Student: The target is Transcription regulator PadR N-terminal domain-containing protein, from Acidobacteriota.

Target sequence: MTGRRLLGGFESLLLLAVVRLREGAYGLSIRQELLDRAHRDVASGAIYTALERLERKGFVESWLGEPTAERGGRAKRFYRVTAAGLRAFNDAQRAVQGLSTGLNMKEGKGHA

Starting nanobody: EVQLQASGGGLVQAGGSLRLSCAASRSIAGIHNMGWYRQAPGKQRELVASINKFGNAVYPDSVKGRFAISRDNAENTVYLQMNSLKPEDTAVYYCNTLDRDNRAFWGQGTQVTVSS

Computed backbone of the complex, before any changes:
Amino acid sequence: MTGRRLLGGFESLLLLAVVRLREGAYGLSIRQELLDRAHRDVASGAIYTALERLERKGFVESWLGEPTAERGGRAKRFYRVTAAGLRAFNDAQRAVQGLSTGLNMKEGKGHA
Amino acid sequence: EVQLQASGGGLVQAGGSLRLSCAASRSIAGIHNMGWYRQAPGKQRELVASINKFGNAVYPDSVKGRFAISRDNAENTVYLQMNSLKPEDTAVYYCNTLDRDNRAFWGQGTQVTVSS
């Protein structure tokens, strides 16, 4: 079943957001992190869909939040990046770096 | 609303094993996470194991390697296999899940007592 595939750009950003949030990564905090640091306003549904796909691949794992947080209220599902997820991220970054070597991709250059 | 029924607790000697069951009143196939927590007298409830709908499990260091959570969607049941039990594992064990709106539901607890 498994073909060797690189993470997509959004998946890579999502893994980074989860890593940055440490033990505080859940839907709303992940959305806020993407907005604040990546300047991406991503709908919660898209975040959950991508997280589920990453979980299926074994790149993230999840658990229910503090059991006494809210009775009858909403509980948080927390996420963490696995060792496999970190490797997948690094593989994708290595591929990008390999193709970028020797290129100038900076905006605003190029008048004489 | 999901009804959860935890069972399988009891008295066991240190080094022994127990298997806990958590039966759900309806299909668990669409439930993303199910978990086991425990609470010893005078302590806060703590995570023991969590399993997602893909079969991936998460454990704290205190039980990793000794406890195994599993999920049987056909039987609407989640299990906790507890091996190499220690007196410090003595607690009331609870199972839980979230519904579609991320509301937490808890089963009644089952007592596990590990004698030295």

Tutor: The structures and binding effects discussed here are inferred by computation, not observed.

Student: Numbering sequentially along each chain, what does N102K do in the binder's CDR3?

Tutor: N102 has no reliable contacts, since the starting binder has no settled placement. The mutation is predicted to weaken binding. The placement stays uncertain, leaving the cause unclear.

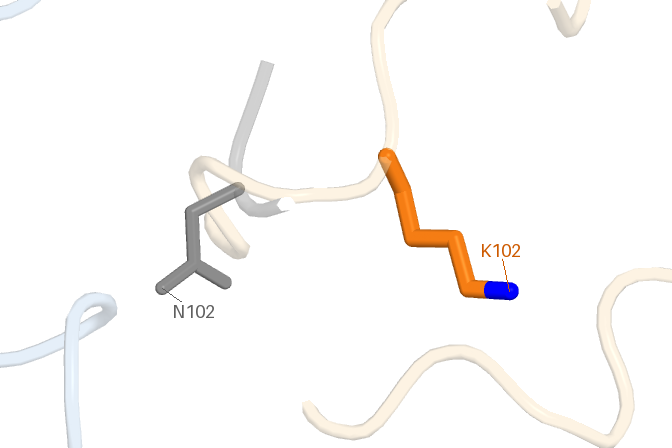
N102K, with the old binder overlaid on the new pose and no target residue near enough to draw; close-ups show old side chains gray, new ones orange and target residues blue. In every panel, a dashed line is a polar contact in that particular model; the discussion ignores those that don't recur across predictions.

Student: What about S50R in CDR2?

Tutor: S50's partners are equally unknown. This variant is inferior by the score and also fails to settle, so we keep the starting parent.

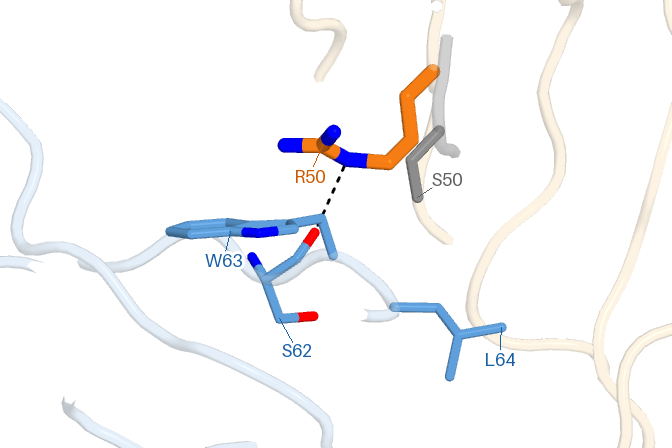
S50R beside target S62, W63 and L64.

Student: And A29P, F54Y and D99L together, one in each CDR?

Tutor: None of the old residues has dependable contacts. The calculation favors this variant, which becomes the parent. Y54 rests against the target's helical E55 and R56, L99's backbone hydrogen-bonds to target R77, and P29 makes no consistent contact. No single mutation can take the credit.

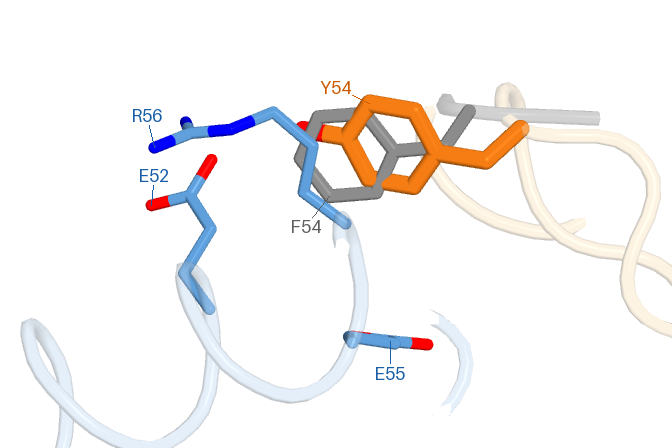
F54Y beside target E52, E55 and R56.

Student: What happens with N33D in CDR1?

Tutor: N33 hydrogen-bonds to the target's S62 backbone and R77, both in strands. The modelled interaction gets much weaker, and the placement becomes uncertain. Aspartate lacks asparagine's hydrogen-bond donor, which this site may need.

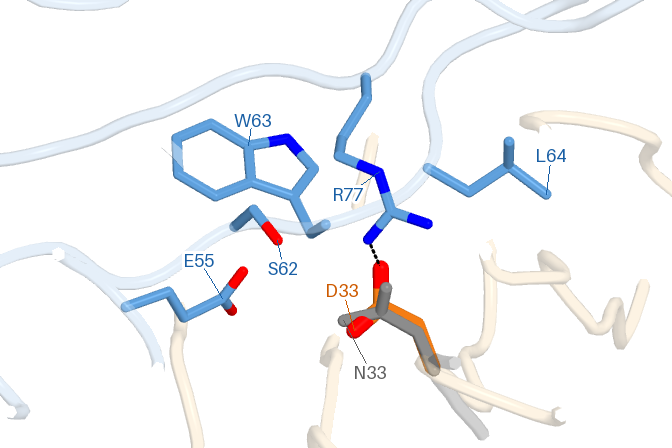
N33D near target E55, S62 and R77.

Student: And Y54K?

Tutor: Y54 lies against target E55 and R56. Lysine is strongly disfavored by the calculation, and no reliable pose remains. Despite the acidic neighbor, a flexible charged chain probably cannot replace a broad ring.

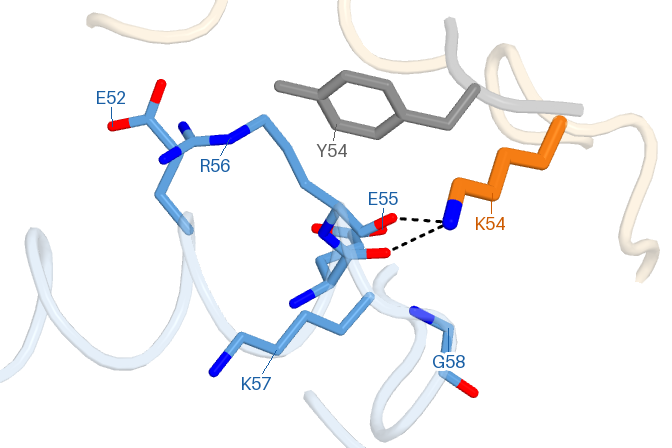
Y54K beside target E52, E55 and R56.

Student: How about D101R, R103L and F105I in CDR3?

Tutor: D101 grazes target R74, while the others have no consistent partners. The combination is far inferior by the score and leaves the docking uncertain. R101 might repel R74, but the effects cannot be separated.

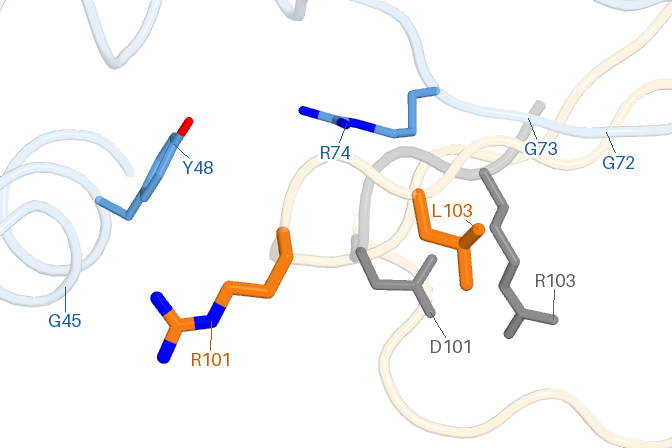
D101R and R103L near target Y48 and R74.

Student: What does L98F do in the same loop?

Tutor: L98 nestles against target L64 and R77. The mutation is computed to be unfavorable, with no dependable placement. The ring may be too bulky there.

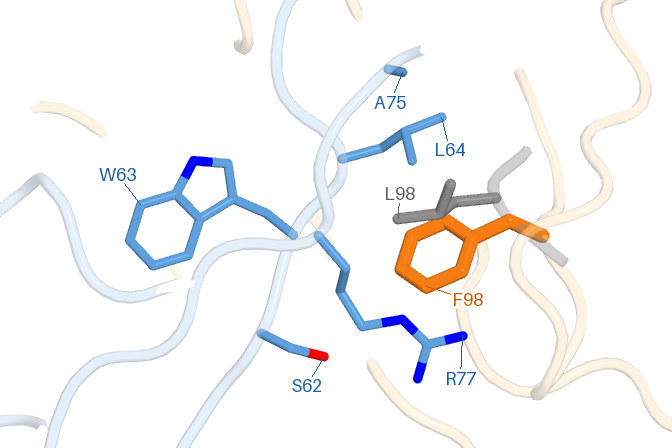
L98F beside target L64, A75 and R77.

Student: And L98I?

Tutor: It replaces that same leucine against L64 and R77, and is predicted to weaken binding greatly. The pose is again uncertain. Isoleucine matches leucine's size but branches nearer the backbone, so shape seems to matter beyond hydrophobicity.

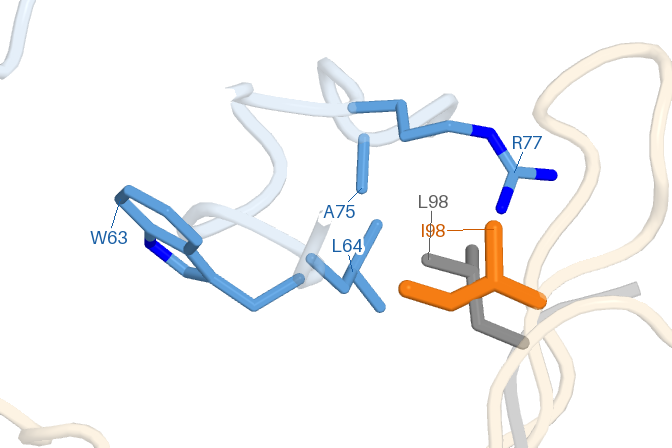
L98I beside target L64, A75 and R77.

Student: What about N102L?

Tutor: N102 hydrogen-bonds to target R77 and, backbone to backbone, to A75. The modelled interaction gets much stronger, making this the parent. L102 keeps the A75 bond and lies against R74 and R77, probably using their hydrocarbon stems as a nonpolar surface. Elsewhere, binder Y37 meets target P67 and binder K53 forms a salt bridge with target E52, while binder A104 leaves target L64.

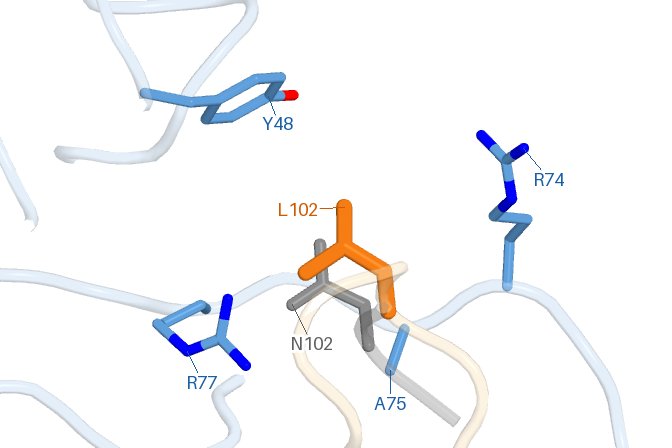
N102L beside target R74, A75 and R77.

Student: And Y54W?

Tutor: Y54 now hydrogen-bonds to target E52 besides touching E55 and R56. Tryptophan is superior by the score and is carried forward. It stays against E55 and R56, though the E52 bond disappears, as does one from binder N56 to the E55 backbone. The larger ring's coverage may outweigh those losses.

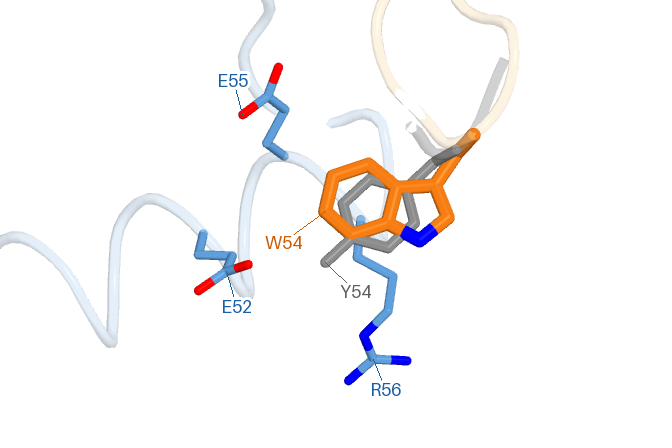
Y54W beside target E52, E55 and R56.

Student: What if W54F, L99D and L102N restore those starting residues?

Tutor: W54 touches target E55 and R56, L99's backbone bonds to R77, and L102 contacts R74, A75 and R77. The calculation strongly disfavors this variant. F54 keeps the same partners, both backbone bonds survive, and N102's bond to R77 and binder N56's to E55 return. Lost nonpolar surface probably matters more, consistent with N102L alone.

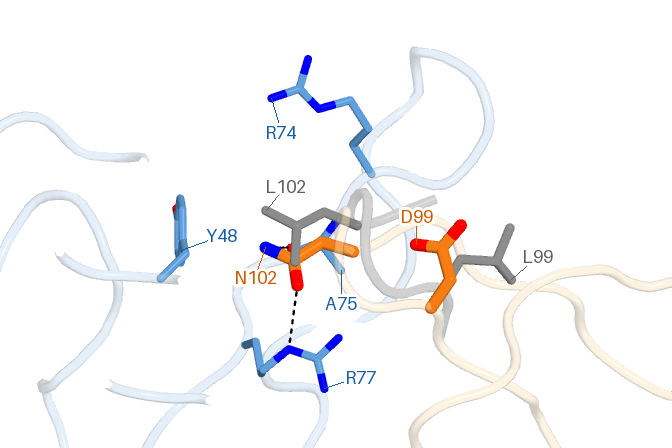
L102N and L99D near target R74, A75 and R77.

Student: How do V58E, R100D and D101V fare?

Tutor: V58, in CDR2, touches target E61 and W63. R100 forms a salt bridge with target E52, and D101 has a backbone hydrogen bond to R74. Together the mutations are computed to be highly unfavorable, and the pose becomes unreliable. Placing acids near E61 and E52 could cause repulsion, though neither is tested alone.

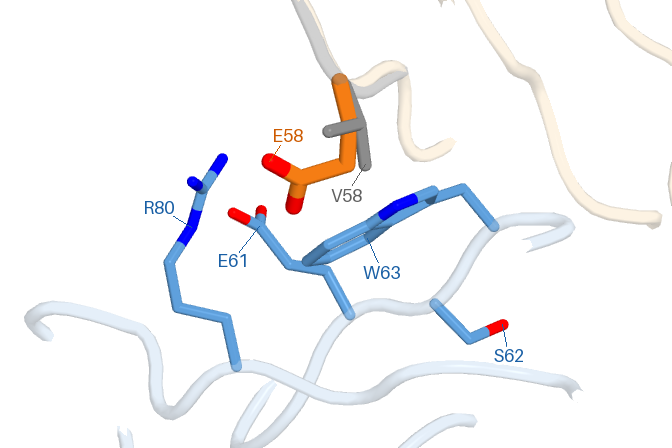
V58E overlaid on the parent's pose, near target E61 and W63.

Student: And L99Y?

Tutor: L99's only contact is its backbone bond to target R77. Tyrosine is predicted to weaken binding sharply. That bond persists, and binder N96 and A104 even gain contact with target L64, so the contacts don't explain the result.

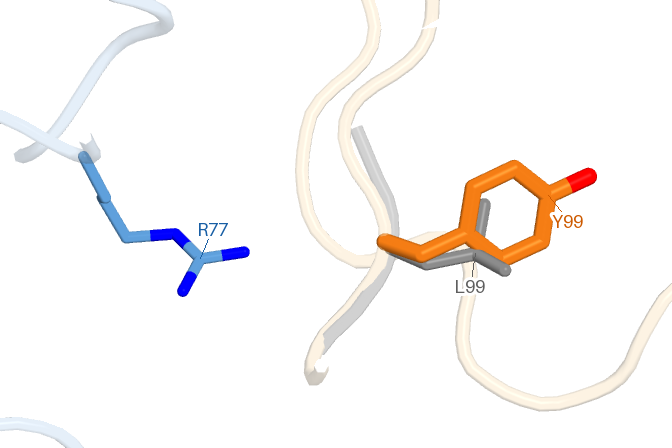
L99Y beside target R77.

Student: What about N33H?

Tutor: N33 hydrogen-bonds to target R77 and to both the backbone and side chain of S62. Histidine is far inferior by the score, leaving no trustworthy pose. With N33D, this suggests that the site needs a compact amide that both donates and accepts hydrogen bonds.

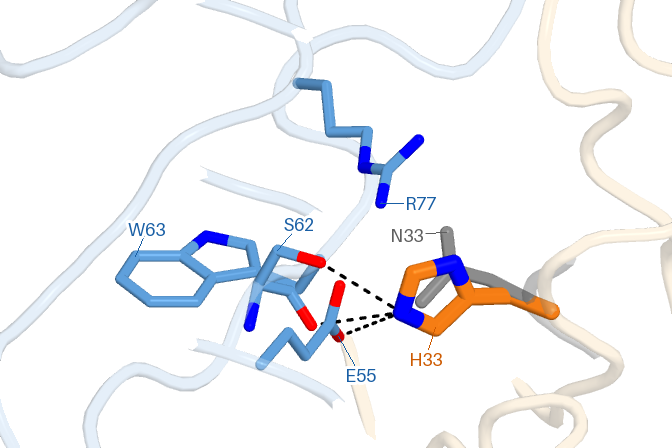
N33H near target S62, W63 and R77.

Student: And L99D by itself?

Tutor: Again, L99 meets target R77 through its backbone. The modelled interaction becomes far weaker, and the placement uncertain. Given the tyrosine result too, leucine may help shape CDR3, though that is only an inference.

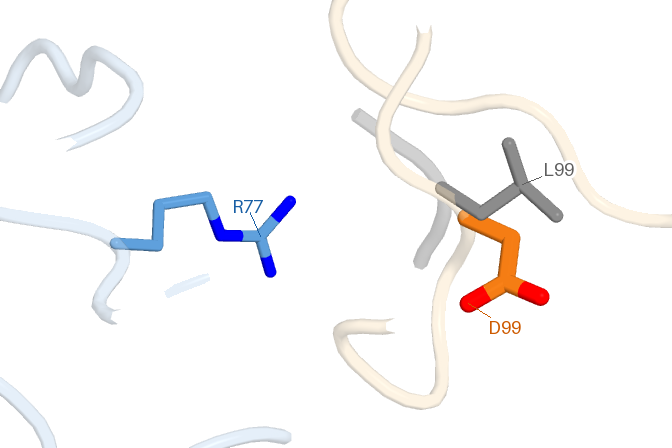
L99D beside target R77.

Student: What does D101L do?

Tutor: D101 has its backbone hydrogen bond to target R74. Leucine is heavily disfavored by the calculation. It only brushes R74, although binder N96 and A104 gain contact with target L64. Aspartate's charge may help hold the loop near R74, which fits the combinations containing D101R and D101V.

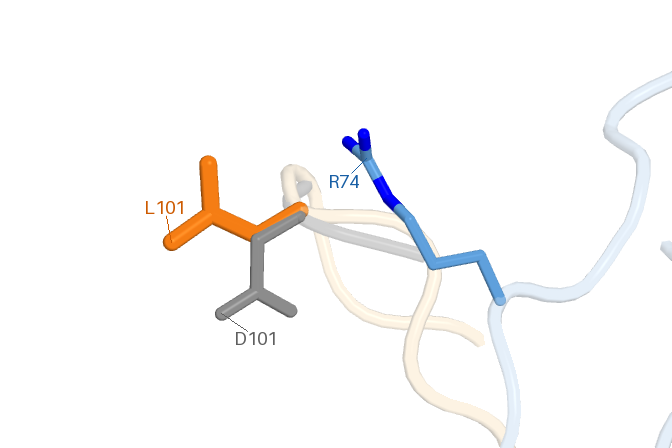
D101L beside target R74.

Student: Which design comes out best overall?

Tutor: The one carrying A29P, F54W, D99L and N102L. It is far superior to the start by the score, and its interface is confidently predicted.

Final sequence: EVQLQASGGGLVQAGGSLRLSCAASRSIPGIHNMGWYRQAPGKQRELVASINKWGNAVYPDSVKGRFAISRDNAENTVYLQMNSLKPEDTAVYYCNTLLRDLRAFWGQGTQVTVSS

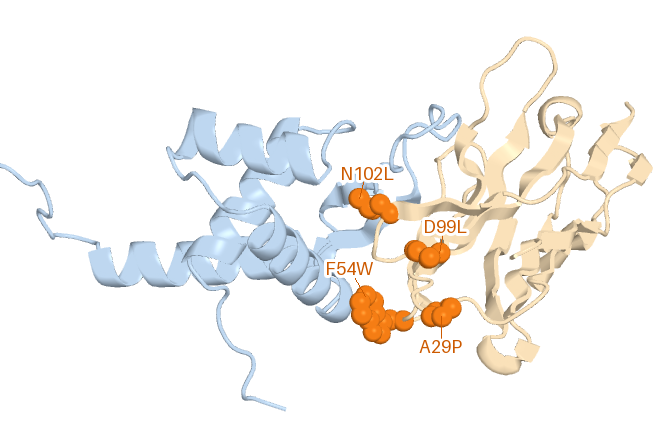
The final complex, with the target pale blue, the binder pale orange and side chains that differ from the start as orange spheres.

Student: So what does this target want from a binder?

Tutor: The predictions favor a large aromatic at binder position 54, best of those tried being tryptophan, against the target's E55 and R56. They favor leucine at 102 against R74 and R77, leucine at 98 against L64 and R77, and asparagine at 33 bonding to S62 and R77. Leucine at 99 and aspartate at 101 are also preferred, although both bond through their backbones.

Binder K53 and R100 supply positive charge for target E52, while H32 and N52 hydrogen-bond to E55. Binder L47, S50 and V58 cover target W63, and framework Y37 and W106 cover L64 and P67. Most of these roles rest on modelled contacts alone.

The calculations argue against lysine at 54, aspartate or histidine at 33, phenylalanine or isoleucine at 98, tyrosine or aspartate at 99, and leucine at 101. Less firmly, they discourage arginine at 50, lysine at 102, and acids facing the target's E52 or E61.